User: The target is a DUF3343 domain-containing protein from Bacteroidota, possibly just one domain of it: MEERRVFLFRNIHNVIQGEKAILEKGYWYQIIPVPSNISSECGMCIHIKENDYKFVKHLLETKGIAHSIEII
The starting binder is a nanobody: QVQLVESGGGSAQPGGSLRLSCAVSGSISSIKYLGWFRQAPGKQRELVARISTSDGSTNYADSVKGRFTISRDNGWNTVYLQSNSLKPEDSAVYYCNVVPINSLYYEVDHYWGQGTQVTVSS

Folding the sequences together gives this model.
């Protein structure tokens, strides 16, 4: 059983910024609704493979894109 | 399933040109983007150029705008990268890349060629 690593964002603009950065580095990703049991300012999040999430976290930090991380 | 085979890499002098080619096999209806990434030693992989199958629009990294041109044949069997005005900073392994269409959720996977080395010396 494998946990799913997701990035949460404050708004759809930040989701779009994050998605663009992730795509431009060639990472697998999936845009999915935030589960109802998780409090979030935006209803969409980005699912990243467990092996990639630390690199994606660094990427978003370098680009100044506000985010938080949950496991679902 | 999509398969990618790159060719055209090699050595060039600063200011020179190389034309990279990628033979693409598989259904074009399953492809959203065709493109080129590159990775230099000790650096993260980066997008160089991408073309959309839906409308033919292109996207280029700022570092290559005006110097590199992505193109394809009419059947989308081959994608090209014309690399002009080469600089030592362009030295990297260049990868052909496909992003398929996903019908269930917005999911982006990447298929990669084997890579072809481009080396620009002084």
């Amino acid at each position: 059983m494998e946990e799913r690593r997701v990035f949460l964002f404050r708004n759809i603009h930040n989701v779009i910024q994050g998605e663009k950065a992730i795509l431009e580095k060639g990472y697998w990703y999936q845009i999915i609704p935030v589960p109802s049991n998780i409090s979030s300012e935006c209803g969409m999040c980005i699912h990243i493979k467990e092996n990639d999430y630390k690199f994606v976290k660094h990427l978003l930090e370098t680009k100044g894109i506000a985010h938080s991380i949950e496991i679902i | 399933q999509v398969q990618l085979v790159e060719s055209g890499g090699g050595s060039a002098q600063p200011g020179g040109s190389l034309r990279l080619s990628c033979a693409v096999s598989g259904s074009i209806s399953s492809i959203k983007y065709l493109g080129w990434f590159r990775q230099a030693p000790g650096k993260q992989r980066e997008l160089v150029a991408r073309i959309s199958t839906s409308d033919g629009s292109t996207n280029y990294a700022d570092s290559v705008k005006g110097r590199f041109t992505i193109s394809r044949d009419n059947g989308w069997n081959t994608v090209y990268l014309q690399s002009n005005s080469l600089k030592p900073e362009d030295s990297a392994v260049y990868y052909c890349n496909v992003v398929p269409i996903n019908s269930l959720y917005y999911e982006v996977d990447h298929y990669w060629g084997q890579g072809t080395q481009v080396t620009v010396s002084s």
Where do they meet?

Reply: The site runs from the target's helix (Lys20, Leu23, Glu24, Lys25) through a loop (Gly26, Tyr27, Trp28) into a strand (Tyr29, Gln30, Ile31). The nanobody's CDR3 lies along the strand and loop, while its framework meets the helix end. Numbering is sequential along each chain, not an antibody scheme. All structures and binding outcomes here are computed, and none comes from an assay.

User: Is the nanobody with Y33L and V108M predicted to bind better, worse or the same?

Reply: Much worse, with no reliable pose. Tyr33 in CDR1 grazes target Leu23, while Val108 in CDR3 pairs backbones with target Tyr29 and rests against it. Longer, flexible methionine may fit poorly there, but either mutation could be responsible.

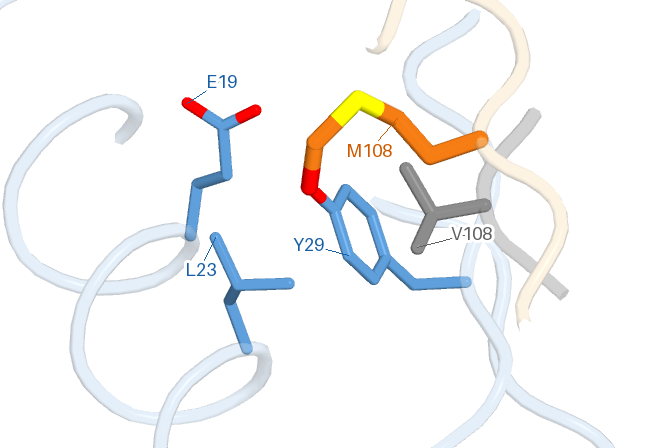
V108M near target Glu19, Leu23 and Tyr29, with the old side chain gray, the new one orange and target residues blue. Throughout, dashed lines are the polar contacts of just the one model drawn; some don't hold up in repeat predictions, and the text doesn't count them.

User: Rate R50S with Y106N for predicted affinity.

Reply: Strongly negative, and the pose is uncertain. Arg50 in CDR2 brushes target Leu23, and Tyr106 in CDR3 meets target Ile31 through backbone bonding and packing. Both replacements are smaller, perhaps leaving too little surface in contact.

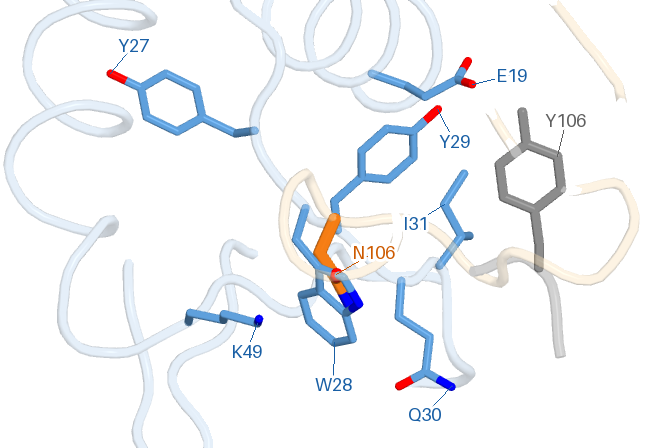
Y106N, overlaid on the earlier pose, near target Tyr29, Gln30 and Ile31.

User: Is modelled binding worse or better with E107D and D109S?

Reply: Worse. These CDR3 positions both meet target Trp28. Asp107 keeps glutamate's hydrogen bond and packing, while Ser109 trades aspartate's packing for a hydrogen bond. Shorter side chains may cover the indole ring less well.

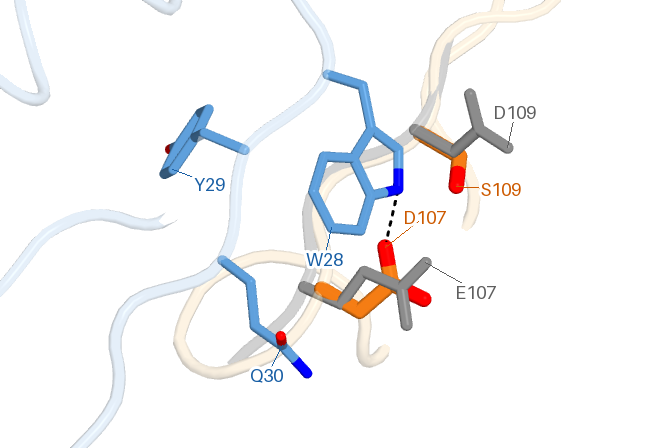
E107D and D109S near target Trp28, Tyr29 and Gln30.

User: Estimate whether R50N with V108M improves, impairs or maintains binding.

Reply: It likely impairs it severely, and no convincing complex forms in the model. Methionine again replaces the valine against target Tyr29, which raises suspicion, but losing Arg50's reach toward target Leu23 could also matter.

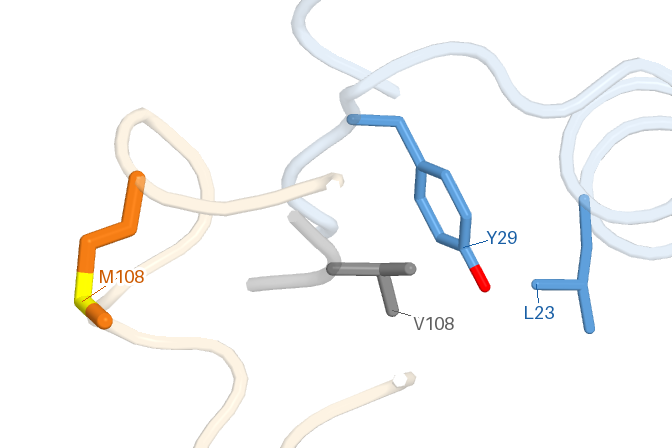
V108M, overlaid on the earlier pose, near target Leu23 and Tyr29.

User: How does V108D with H110S compare with the running best?

Reply: It is predicted to be far worse, without a dependable pose. Aspartate puts a charge where valine meets target Tyr29. Serine removes the ring of CDR3's His110, a residue that lies against target Gly26 and Tyr27 and hydrogen-bonds to the latter's backbone.

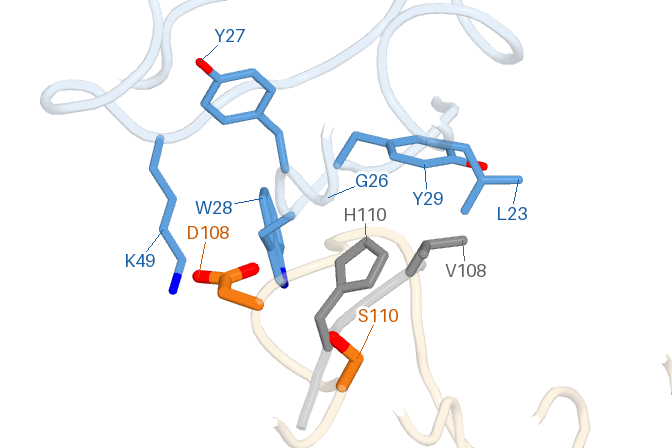
V108D and H110S, overlaid on the earlier pose, near target Gly26, Tyr27 and Tyr29.

User: Is Y105T with Y106R positive, negative or null for predicted affinity?

Reply: Strongly positive, making this the running best. Tyr105's packing on target Gln30 gives way to a hydrogen bond from Thr105's backbone. Arg106 bonds to target Ile31's backbone, replacing tyrosine's backbone pairing and packing. Elsewhere, the binder's Arg50 settles against target Leu23, and its Glu107 loses the bond to target Trp28. Shedding the adjacent rings may let CDR3 sit better, though neither mutation is isolated.

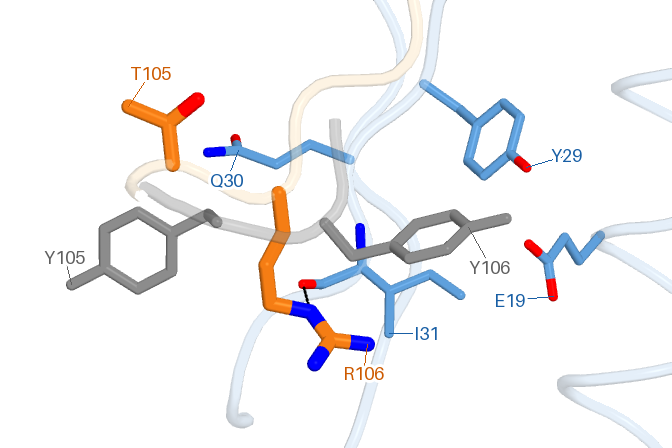
Y105T and Y106R near target Tyr29, Gln30 and Ile31.

User: Building on that, is computed binding worse or better with Y33S and H110D?

Reply: Much worse, and the binder cannot be placed reliably. Tyr33 packs against target Leu23 in the running best, and serine lacks its reach. Aspartate, meanwhile, is a poor substitute for histidine's ring and hydrogen-bond donor beside target Tyr27.

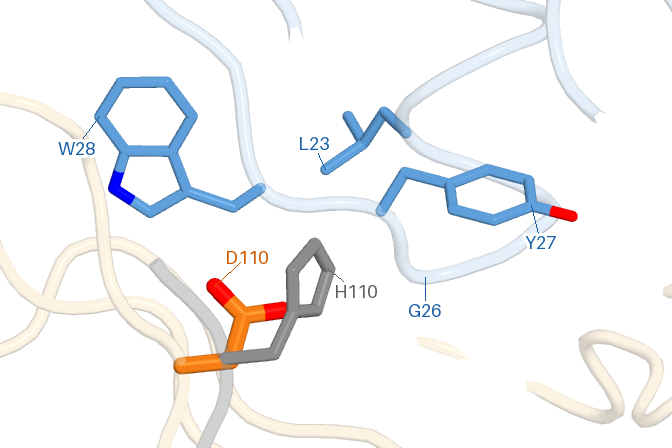
H110D, overlaid on the earlier pose, near target Gly26, Tyr27 and Trp28.

User: What do you expect from R106I with D109V?

Reply: They likely impair binding greatly. Ile106 pairs backbones with target Ile31, but Val109 only skims target Trp28, where aspartate packs. The binder also loses Thr105's bond to target Gln30 and Arg50's packing on target Leu23, despite regaining Glu107's bond to Trp28. These branched hydrophobic residues may shift the loop.

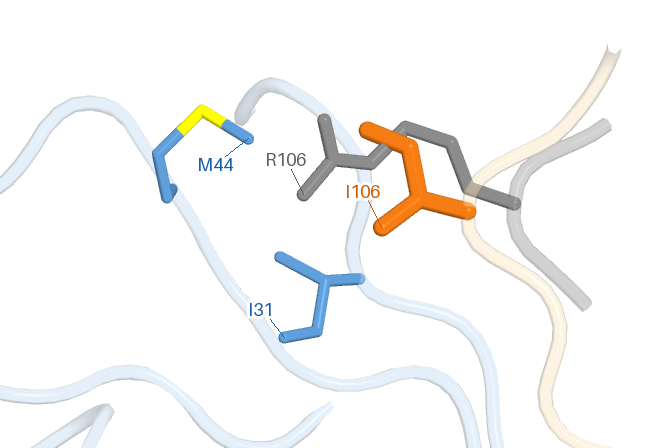
R106I near target Ile31 and Met44.

User: Is the binder with I31V and L104R better, worse or the same?

Reply: Better in the prediction, so both carry forward. Neither position, in CDR1 and CDR3 respectively, contacts the target steadily before or after, and framework Arg45 loses its bond to target Gly26's backbone. The contacts do not explain the gain.

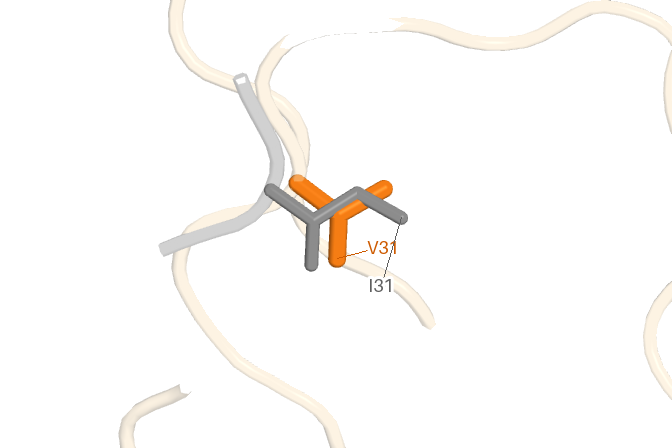
The binder's I31V, with no target residue close enough to draw.

User: Rate Y33R with T105L.

Reply: Very negative for predicted affinity, with no trustworthy pose. Arginine brings a charge toward hydrophobic target Leu23 in place of Tyr33's ring. Leucine adds bulk where Thr105's backbone bonds to target Gln30. Either could disturb the fit.

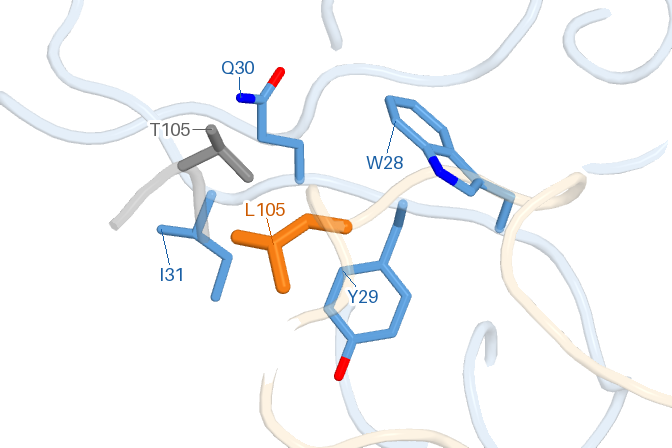
T105L, overlaid on the earlier pose, near target Tyr29, Gln30 and Ile31.

User: Is binding worse or better with Y33M and T105R?

Reply: Far worse, as modelled. Met33 still packs against target Leu23, but Arg105 loses threonine's bond to target Gln30 and only grazes it and Ile31. The binder's Arg106 gains backbone pairing and packing with target Ile31, so the loop may have shifted unhelpfully.

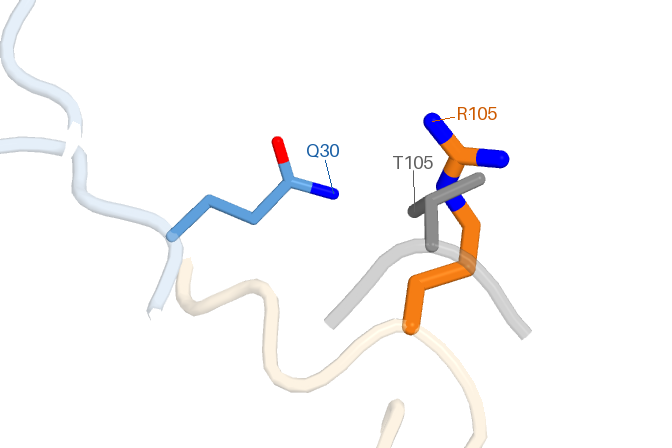
T105R beside target Gln30.

User: Estimate the effect of L34M with P100D.

Reply: They likely maintain binding, and the running best stays. Neither position, in CDR1 and CDR3 respectively, has steady target contact before or after. The binder's Val99 gains packing on target Leu23 and its Asp109 a hydrogen bond to target Trp28, without a clear benefit.

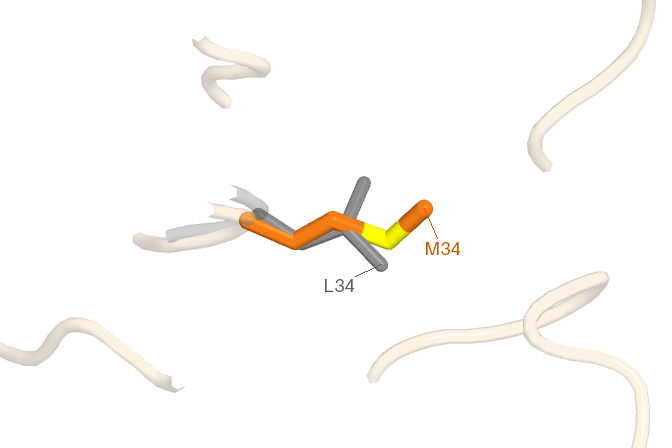
L34M, with no target residue close enough to draw.

User: How does the Y33W and D109L variant compare?

Reply: Its predicted binding is much worse. Trp33 and Leu109 keep the packing on target Leu23 and Trp28 respectively, and hydrogen bonds even appear elsewhere, to target Glu24, Gly26 and Trp28. The contacts do not account for the drop, though extra bulk or the loss of Asp109's charge might.

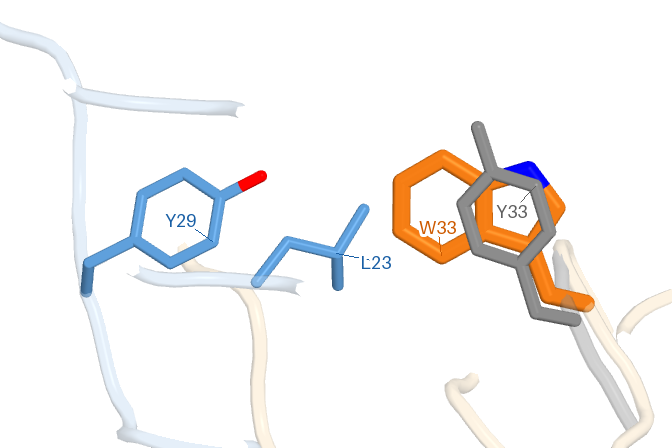
Y33W near target Leu23 and Tyr29.

User: Positive, negative or null for R50F with E107N?

Reply: Strongly negative in the model, which finds no convincing pose. Arg50 lies against target Leu23, and Glu107 against target Trp28 and Gln30. A rigid ring and a shorter amide may not reproduce the fit of those flexible, charged chains.

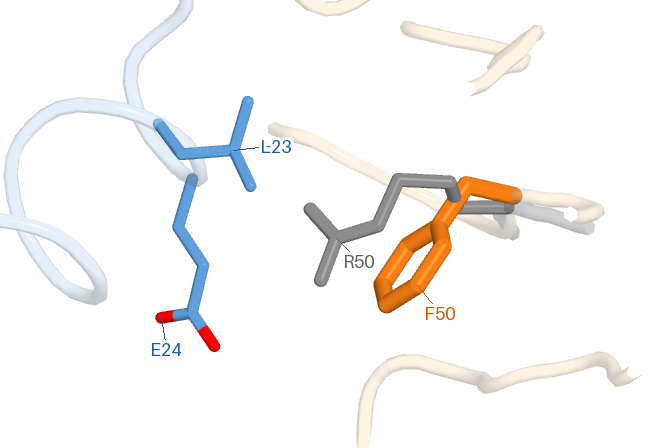
R50F, overlaid on the earlier pose, near target Leu23 and Glu24.

User: Is predicted binding worse or better with T105F and R106Y?

Reply: Far worse. Phe105 keeps the backbone bond to target Gln30, and Tyr106 pairs and packs with target Ile31, which Arg106 only brushes in the running best. Yet this restores an aromatic pair like the starting one, suggesting that adjacent rings suit this stretch poorly despite their contacts.

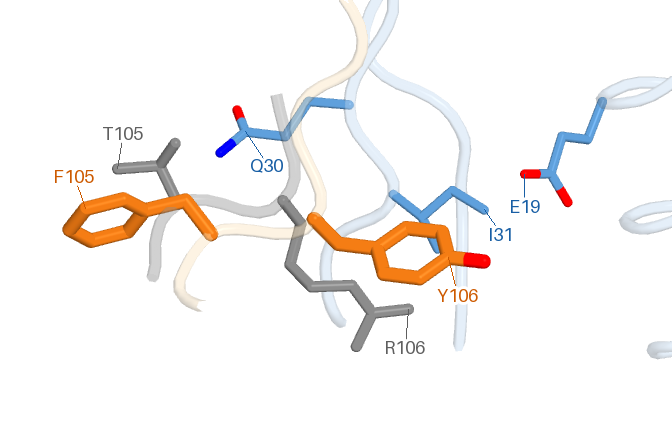
T105F and R106Y near target Glu19, Gln30 and Ile31.

User: Would E107I with H110D improve, impair or maintain binding?

Reply: They likely impair it badly, leaving the pose unresolved. Isoleucine removes the polar group beside target Trp28 and Gln30, and aspartate again displaces the histidine against target Gly26 and Tyr27.

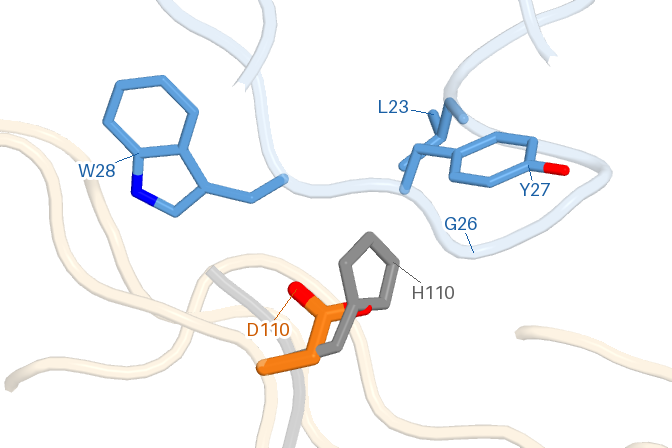
H110D, overlaid on the earlier pose, near target Gly26, Tyr27 and Trp28.

User: Is Y33D with P100T better, worse or the same?

Reply: Better by prediction, and it becomes the running best. Asp33 only grazes target Leu23, where tyrosine packs, and Thr100, like proline, makes no steady contact. Instead, the binder's Val99 packs on Leu23, its Asn59 in CDR2 bonds to target Glu24, and its Asp109 bonds to target Trp28. The Val99 and Asp109 contacts also accompany P100D, so removing proline may permit them, but that step brings no gain and the credit here cannot be split.

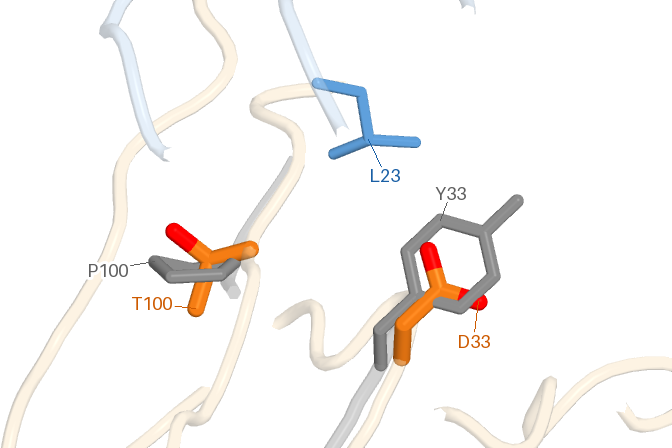
Y33D and P100T near target Leu23.

User: Rate K32M with H110Q.

Reply: Heavily negative for computed affinity, with no reliable pose. Lys32 in CDR1 lightly touches target Leu23 and Tyr29, and methionine removes its charge. Glutamine can donate a hydrogen bond, but lacks histidine's ring to lay against target Gly26 and Tyr27.

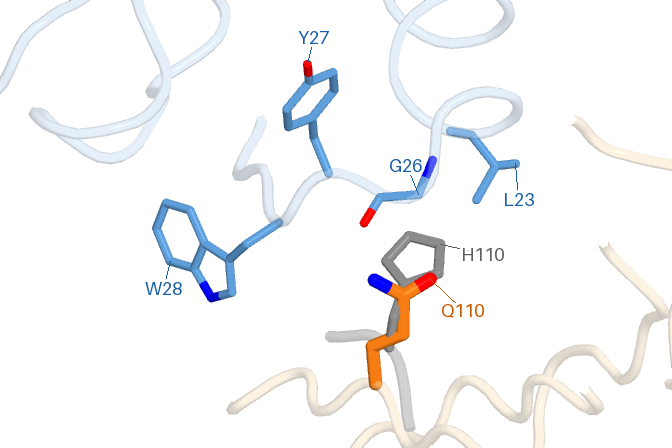
H110Q, overlaid on the earlier pose, near target Gly26, Tyr27 and Trp28.

User: Which design is best overall?

Reply: The one carrying I31V, Y33D, P100T, L104R, Y105T and Y106R, which has a confidently modelled interface and far better predicted binding than the start: QVQLVESGGGSAQPGGSLRLSCAVSGSISSVKDLGWFRQAPGKQRELVARISTSDGSTNYADSVKGRFTISRDNGWNTVYLQSNSLKPEDSAVYYCNVVTINSRTREVDHYWGQGTQVTVSS

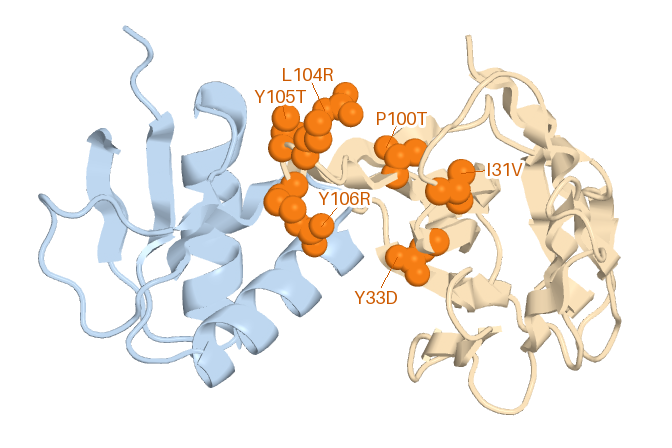
The final complex, with the target pale blue, the binder pale orange and side chains that differ from the start as orange spheres.

User: What does this target want from a binder?

Reply: The predictions favor a CDR3 running along the target's strand and loop. That means compact, hydrophobic Val108 pairing with target Tyr29, acidic Glu107 and Asp109 against target Trp28, and His110's ring over target Gly26 and Tyr27, bonding to the backbone. Near target Gln30 and Ile31, they favor small Thr105 followed by flexible Arg106.

At the target's helix end, the binder's Arg50 and Val99 cover Leu23, its Asn59 bonds to Glu24, and framework Phe37, Leu47 and Trp112 supply hydrophobic packing across Glu24 to Gly26.

The predictions disfavor adjacent aromatics at binder positions 105 and 106, bulk at 105, and replacing Arg50 or residues 107 to 110. Every His110 or Val108 variant loses a reliable pose. Since all mutations come in pairs, these preferences are inferences, and extra contacts alone do not signal better predicted binding.